# Nanobody variants against a PemK-like, MazF-like toxin

The target is a PemK-like, MazF-like toxin of a type II toxin-antitoxin system from Actinomycetes.

Target sequence: MPPKTNTDPVEGDVYRTSPDTSASGDVHGENKRICGVVELTRRSVLTLTRTTRPEKHARKLESAKNKQMGLTKAAWWTDVNQRPLSRSWLADPDRVEYLGRLPEPESTQLAEFWQMSKMLGRTNL

Starting nanobody, numbered sequentially along the chain: QLQLVESGGGLVQAGGSMRLSCAASRNISRSIIGWHRQAPGKQRELVAKIFLEFALYADSVKGRFTISRDNTKNTVYLQMNSLKVEDTAVYYCAAQLPGGEWDYWGQGTQVTVSS

A model of the two together, with the target as the first chain:
């Protein structure tokens, strides 16, 4: 099994994380999010969210079930819910669980999907 | 580090054609590469960009300019047709890093279109 934490990720690494509660809009009972790493910066990583209910306007990339990562439903990566995660956030086992790295070809497809979204000007950051 | 070197600029009469080349020091097949230009006294503007097989163009050059690439040569091209005096500028090749910034720039090549 992969380790429960990973504070030195690469593109294609996947986490399950609680919502960031630093803002006043703490969402009690909010489902945890499955986040795939698409970019690295000095202090953080940028992730896209995996969802079974993608928004109508979002670009979507199919994401298969993955038993080893605990991903029991087919879903989609979307380009409208980008989530930066700091290294300190990734180090907190109460908030973040490392699920492993996406197998090929999905890892490469996710990276290219994000680059195409940037090409099209679809960033929230 | 990635190095980008432009070539192919020069003097051309209006209505003429010219092809610019941007040679990269390493593999750019999965990078967003763009051509920018800066005319005297104006801000630098994006002219065209390419990712994989997809290209986007500024409105002012659509139908006249074509961006393309040859991955075996790590080279991106800008074919400029039906050139106008207002196309006169220094043309720069640039690459976007994953953060969405144009972080690598060439030195530029001058294009002068005379009437």
């Amino acid at each position: 099994m992969p380790p429960k934490t990973n504070t030195d990720p690469v593109e294609g690494d996947v986490y399950r994380t609680s919502p960031d509660t630093s803002a006043s809009g703490d969402v009690h009972g909010e489902n945890k999010r499955i986040c795939g790493v698409v970019e690295l910066t000095r202090r953080s990583v940028l992730t896209l969210t995996r969802t079974t209910r993608p928004e109508k306007h979002a670009r979507k990339l199919e994401s298969a079930k993955n038993k080893q990562m605990g991903l029991t439903k087919a879903a989609w990566w979307t380009d409208v819910n980008q989530r930066p995660l700091s290294r300190s956030w990734l180090a907190d086992p109460d908030r973040v669980e490392y699920l492993g790295r996406l197998p090929e070809p999905e890892s490469t497809q996710l990276a290219e999907f994000w680059q195409m979204s940037k090409m099209l000007g679809r960033t929230n950051l | 580090q990635l190095q980008l070197v432009e070539s192919g600029g020069g003097l051309v009469q209006a209505g003429g054609s010219m092809r610019l080349s941007c040679a990269a020091s390493r593999n750019i097949s999965r990078s967003i590469i763009g051509w920018h230009r800066q005319a005297p006294g104006k801000q630098r503007e994006l002219v065209a960009k390419i990712f994989l097989e997809f290209a986007l163009y500024a409105d002012s050059v659509k139908g006249r300019f074509t961006i393309s690439r040859d991955n075996t040569k790590n080279t991106v091209y800008l074919q400029m047709n039906s050139l106008k005096v207002e196309d006169t500028a220094v043309y720069y090749c640039a690459a976007q890093l994953p953060g969405g910034e144009w972080d690598y720039w060439g030195q530029g090549t001058q294009v002068t279109v005379s009437s």

All structures and binding changes described here are computational predictions, not laboratory measurements.

## 1. Gly99→Ser

Next to the baseline, initially the starting nanobody, the Gly99→Ser variant is predicted to bind the target worse. Gly99, in CDR3, makes a backbone hydrogen bond to target Glu39. The variant has no reliable pose, so the fate of that bond is unknown. A small polar side chain may gain too little here to offset the cost of shedding water.

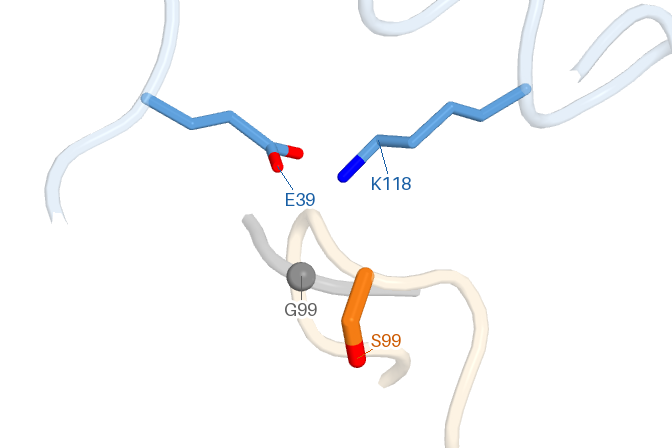
Gly99→Ser overlaid on the baseline pose, with the old residue in gray, the new one in orange, and target Glu39 and Lys118 in blue. Dashes in these pictures mark polar contacts in a single prediction; the discussion ignores those that don't recur across predictions.

## 2. Lys49→Asp

The complex between the target and the Lys49→Asp variant is predicted to be far weaker than that of the baseline. Lys49, in CDR2, lies against target Met119 and donates a hydrogen bond to its backbone. The variant cannot be placed with confidence, but a short, negatively charged aspartate is unlikely to supply either interaction.

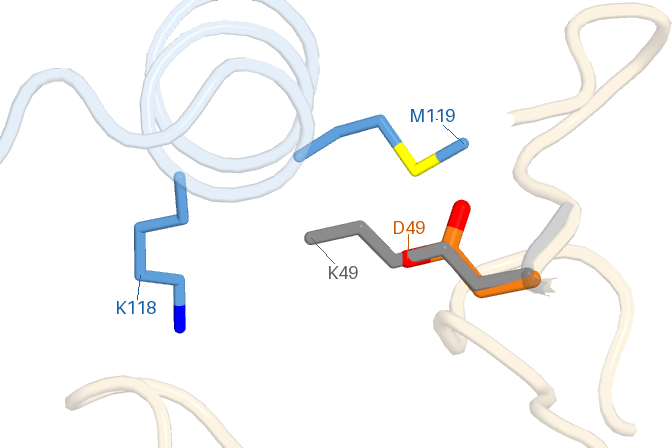
Lys49→Asp overlaid on the baseline pose, with target Lys118 and Met119.

## 3. Lys49→Asn

Of the baseline and the Lys49→Asn variant, the better predicted binder is the baseline. No dependable arrangement emerges for the variant. Asparagine can donate a hydrogen bond but probably lacks the reach to meet the backbone of target Met119. Its neutrality may explain why the penalty is smaller than with aspartate.

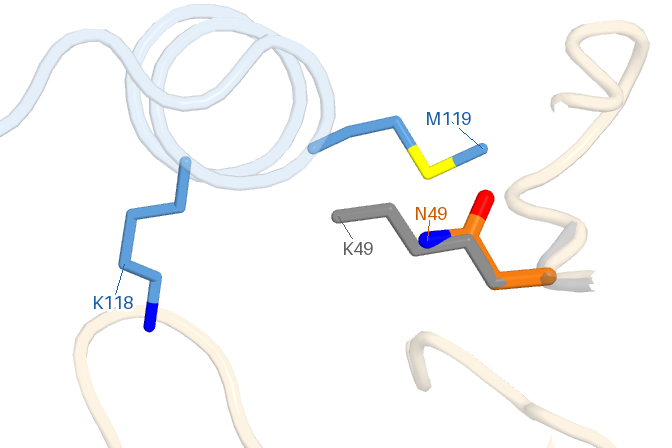
Lys49→Asn superimposed on the baseline pose, beside target Lys118 and Met119.

## 4. Leu56→Lys

Compared with the baseline, the Leu56→Lys variant is expected to bind the target less well. Leu56, in CDR2, makes a nonpolar contact with target Met119. The variant's binding geometry is uncertain, but exchanging a branched hydrocarbon for a flexible, charged side chain plausibly makes the surroundings less hospitable to the methionine.

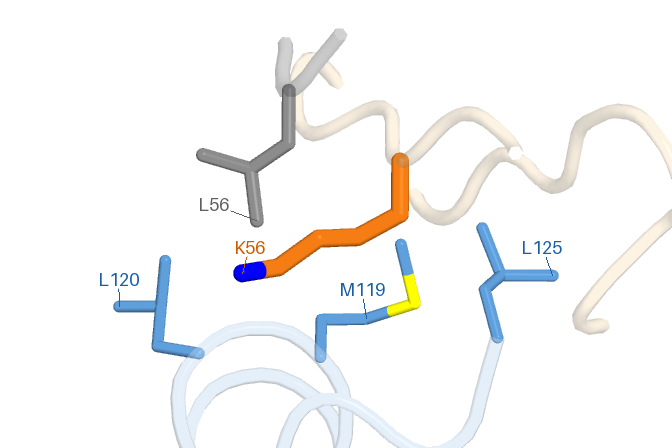
Leu56→Lys with target Met119, Leu120 and Leu125.

## 5. Leu56→Ala

The Leu56→Ala variant forms a weaker modelled complex with the target than the baseline does. Its pose is too uncertain for contacts to be assigned. Alanine is nonpolar but probably too short to cover target Met119 as leucine does, which suggests that size matters here as well as hydrophobicity. The starting nanobody remains the baseline.

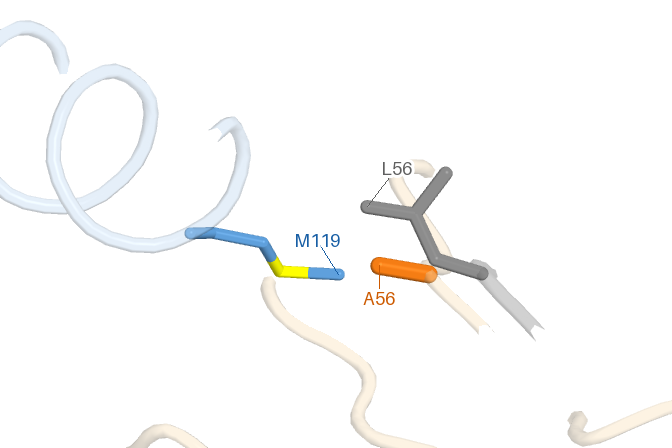
Leu56→Ala with target Met119.

## 6. Gln96→Met

Between the baseline and the Gln96→Met variant, the better predicted binder is the variant. Gln96, in CDR3, has no consistent contact with the target, whereas Met96 rests against target Lys118. Although lysine ends in a charge, its stalk of methylene groups offers a nonpolar surface, which methionine likely matches better than a polar amide does. The substitution is carried forward into the baseline.

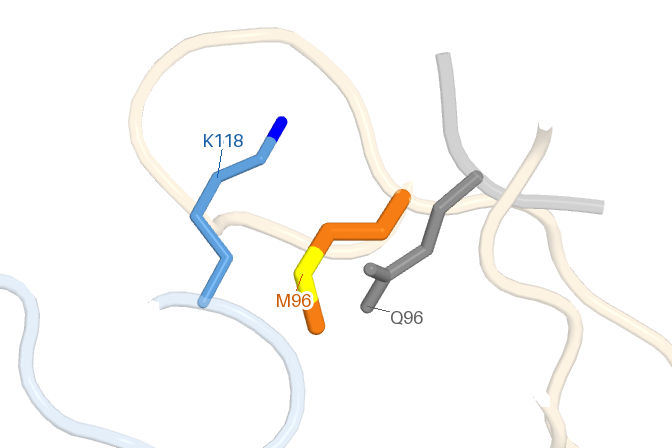
Gln96→Met with target Lys118.

## 7. Arg30→Ser

Next to the new baseline, the Arg30→Ser variant is predicted to bind the target far worse. In this baseline, Arg30 of CDR1 forms a salt bridge with target Glu112 and a backbone hydrogen bond to target Gln115. The variant lacks a well-defined pose. Serine has neither the charge for the salt bridge nor the bulk to pack in its place, which may account for the large loss.

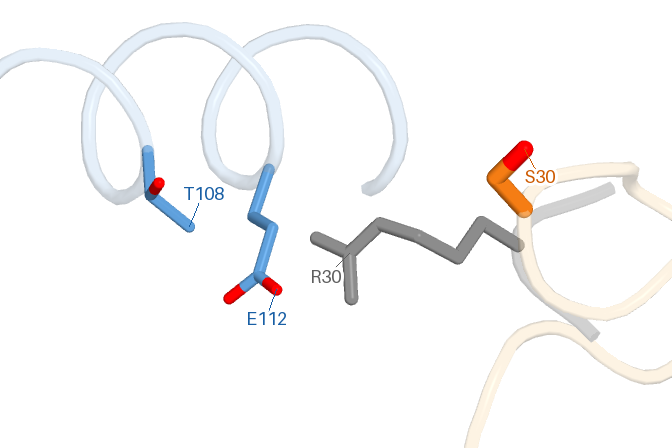
Arg30→Ser overlaid on the baseline pose, with target Thr108 and Glu112.

## 8. Arg30→Leu

The complex between the target and the Arg30→Leu variant is computed to be less tight than that of the baseline. Leu30 keeps the backbone hydrogen bond to target Gln115 and lies against target Glu112, but cannot pair with its charge.

Elsewhere, target Gln115 gains packing from binder Ile32 and Pro98 and a backbone hydrogen bond with binder Met96, while Pro98 loses its contact with target Glu39. These gains apparently do not make up for the losses, so a longer set of contacts need not mean a better interface.

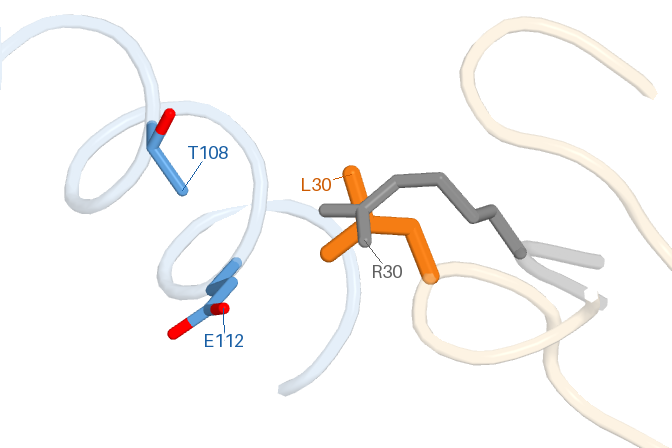
Arg30→Leu with target Thr108 and Glu112.

## 9. Ile32→Asn

Of the baseline and the Ile32→Asn variant, the baseline is by far the better predicted binder. Ile32, in CDR1, sits against both Lys118 and Met119 on a target helix. The variant's contacts cannot be established. Asparagine is not much smaller than isoleucine, so the likelier problem is a polar amide placed against largely nonpolar surfaces.

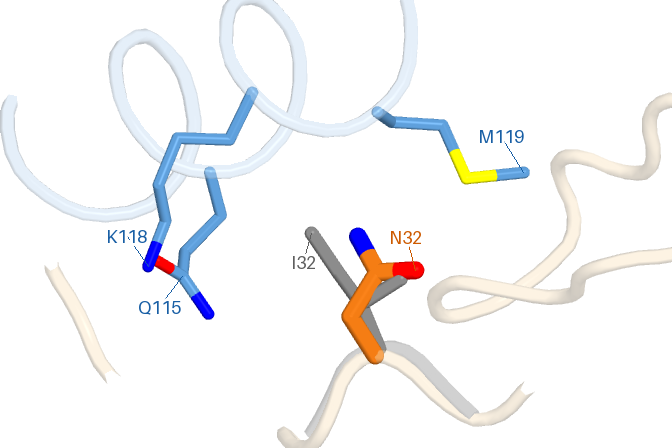
Ile32→Asn superimposed on the baseline pose, with target Gln115, Lys118 and Met119.

## 10. Met96→Gly

Relative to the baseline, the Met96→Gly variant is expected to bind the target much worse. It yields no trustworthy pose. Glycine removes the side chain that meets target Lys118 and may also make CDR3 more flexible. Both glutamine and glycine thus rank below methionine, consistent with a preference for a sizeable nonpolar residue here.

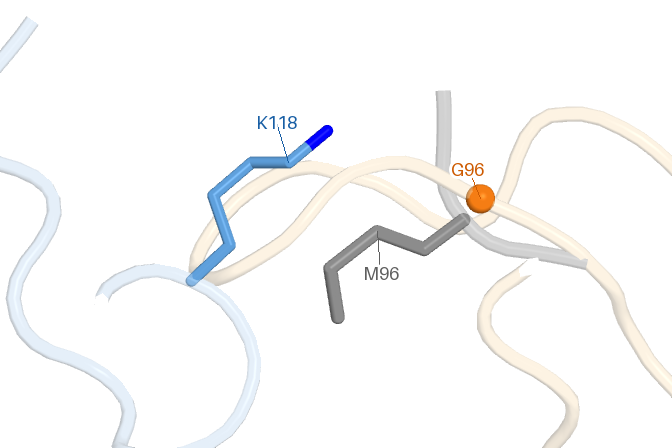
Met96→Gly overlaid on the baseline pose, with target Lys118.

## 11. Arg30→Tyr

The Arg30→Tyr variant is predicted to form a much weaker complex than the baseline. Its placement on the target is unresolved. Tyrosine cannot form the salt bridge with target Glu112, and its rigid ring may be harder to accommodate than leucine. Serine, leucine and tyrosine all remove the positive charge and all rank lower, so Arg30 stays.

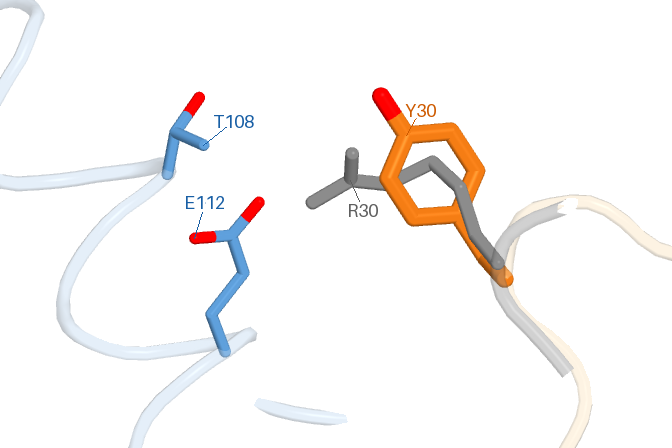
Arg30→Tyr laid onto the baseline pose, with target Thr108 and Glu112.

## 12. Leu56→Val

Between the baseline and the Leu56→Val variant, the better modelled binder is the baseline. Leu56 packs against target Met119, whereas Val56 only grazes it. Valine keeps the branched, nonpolar character but is one carbon shorter. Together with the alanine and lysine variants, this suggests that the position needs both reach and a hydrophobic tip.

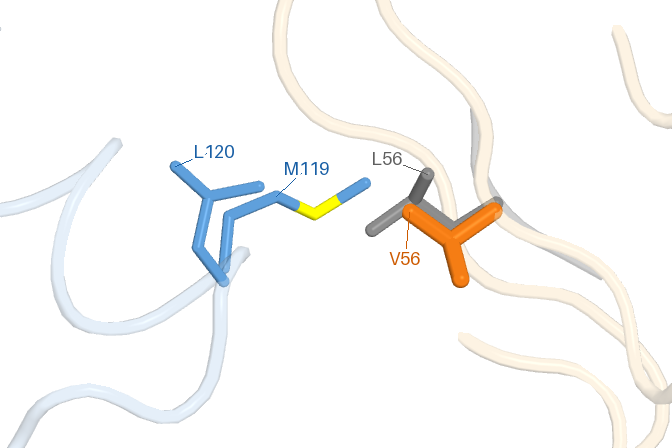
Leu56→Val with target Met119 and Leu120.

## 13. Gly99→Phe

Next to the baseline, the Gly99→Phe variant is predicted to bind the target far better. In the Met96 baseline, Gly99 makes only glancing contact with target Glu39 and Lys118. Phe99 packs against Leu46 and Pro84, both in target strands, and makes a backbone hydrogen bond to Thr123 in a target loop. Binder Ile32 also gains contact with target Gln115, and binder Pro98 gains a backbone hydrogen bond to target Trp114.

The aromatic ring appears to cover a hydrophobic patch that neither glycine nor serine can fill, and this anchoring may settle neighboring residues against the target. Phe99 joins Met96 in the baseline.

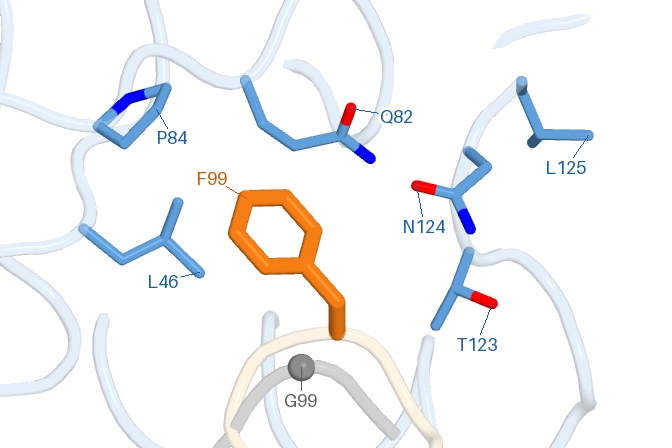
Gly99→Phe with target Leu46, Gln82, Pro84, Thr123, Asn124 and Leu125.

## 14. Leu97→Gln

The complex between the target and the Leu97→Gln variant is predicted to be far less tight than that of the updated baseline. Leu97, in CDR3, makes a backbone hydrogen bond to target Lys118, and Gln97 retains it. The contacts therefore do not explain the loss. One possibility is that leucine supports the shape of the loop through nonpolar packing within the nanobody.

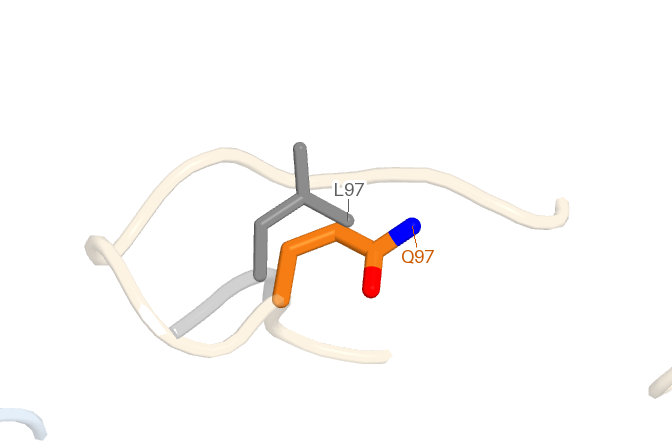
Leu97→Gln, with no target residue close enough to be drawn.

## 15. Leu97→Met

Of the baseline and the Leu97→Met variant, the baseline is expected to bind better. The backbone hydrogen bond to target Lys118 again persists, leaving no evident cause at the interface. The loss is smaller than with glutamine, as might be expected if methionine preserves some of leucine's nonpolar packing without matching its branched shape.

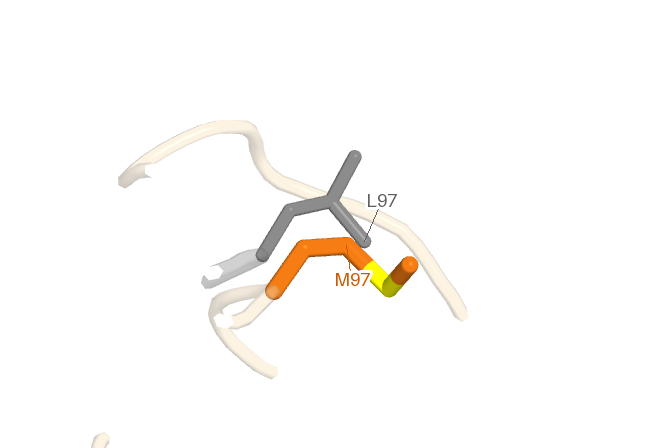
Leu97→Met, with no target residue within drawing range.

## 16. Leu97→Lys

Compared with the baseline, the Leu97→Lys variant is computed to bind the target worse. Lys97 keeps the backbone hydrogen bond to target Lys118, but the adjacent binder Pro98 loses its bond to target Trp114, suggesting a shift in the loop. Lysine's long hydrocarbon stalk may stand in for leucine better than glutamine does. Leu97 is retained.

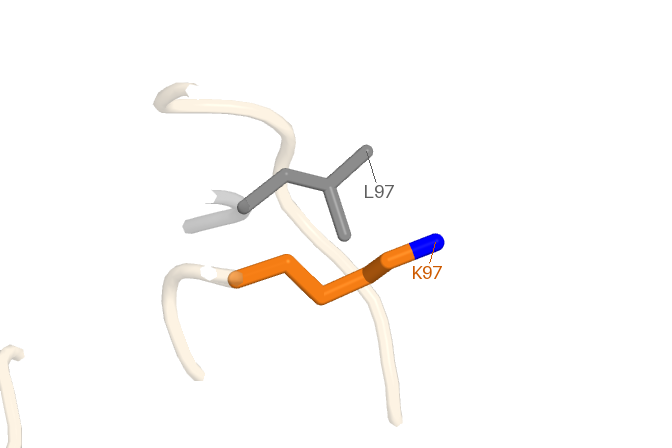
Leu97→Lys, with no target residue near enough to appear.

## 17. Ile50→Leu

The Ile50→Leu variant forms a weaker predicted complex with the target than the baseline does. At this CDR2 position, both residues only brush target Met119, so direct contacts offer no explanation. Moving the side-chain branch point may alter how the flanking binder residues Lys49 and Phe51 are presented.

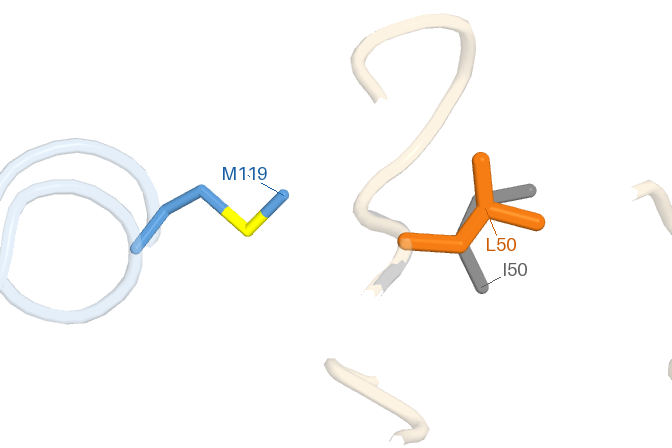
Ile50→Leu with target Met119.

## 18. Phe51→Ile

Between the baseline and the Phe51→Ile variant, the baseline is the better predicted binder by a wide margin. Phe51, in CDR2, spans target Glu112, Gln115, Met116 and Met119 along one face of a helix. No reliable geometry is obtained for the variant. Isoleucine is also hydrophobic, so the loss suggests that the broad, flat ring is needed to cover successive helical turns.

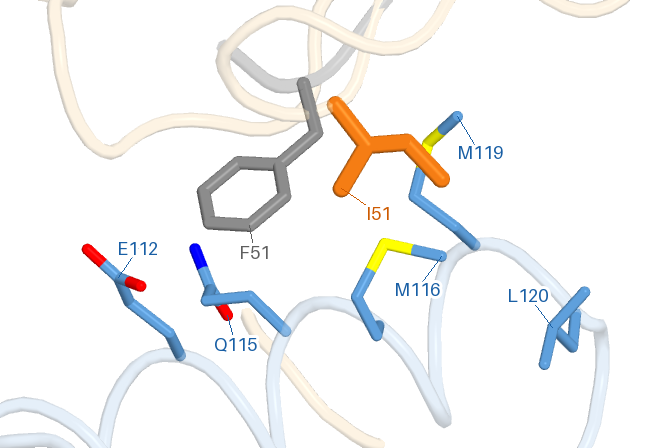
Phe51→Ile overlaid on the baseline pose, with target Glu112, Gln115, Met116, Met119 and Leu120.

## Final design and interface preferences

The highest-ranked variant is Gln96→Met + Gly99→Phe. It is predicted to bind far better than the starting nanobody, and its interface is modelled with moderate confidence.

Final sequence: QLQLVESGGGLVQAGGSMRLSCAASRNISRSIIGWHRQAPGKQRELVAKIFLEFALYADSVKGRFTISRDNTKNTVYLQMNSLKVEDTAVYYCAAMLPFGEWDYWGQGTQVTVSS

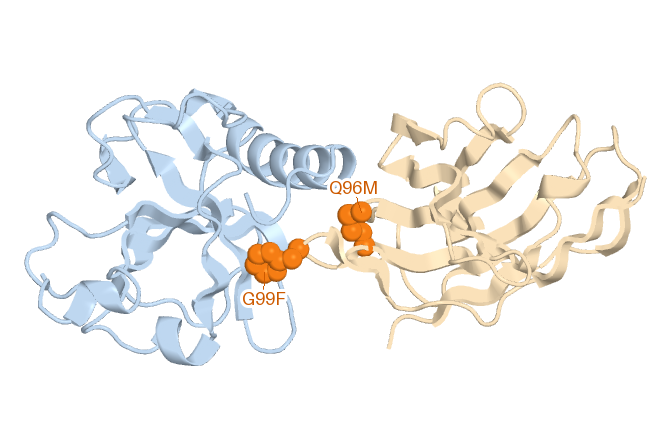
The whole final complex, with the target in pale blue, the nanobody in pale orange, and the substituted side chains Met96 and Phe99 as orange spheres.

The predictions favor a binder that covers the target helix from Glu112 to Met119 with mostly nonpolar side chains. Target Met119 is the focus, surrounded by binder Ile32, Lys49, Phe51 and Leu56. The preferred residues are a branched hydrophobe at 32, a long hydrogen-bond donor at 49, an aromatic ring at 51 and a hydrophobe with leucine's reach at 56. Binder Phe54 contacts target Met116, although no variant tests it. Arginine is favored at binder position 30, with the caveat that its salt bridge to target Glu112 appears in earlier baselines but not in the final model, which keeps only the backbone hydrogen bond to target Gln115.

In CDR3, the predictions favor methionine at 96 against target Lys118 and a large nonpolar ring at 99 against target Leu46 and Pro84. Between them, binder Pro98 meets target Glu39 and Thr41, and backbone hydrogen bonds tie the loop to target Trp114, Lys118 and Thr123. Binder Leu97 and Ile50 are best kept even though their side chains have little contact with the target.

The changes to avoid, according to these predictions, are shortening the binder's hydrophobic contact residues, replacing them with polar or charged ones, and giving up the long, basic side chains at positions 30 and 49.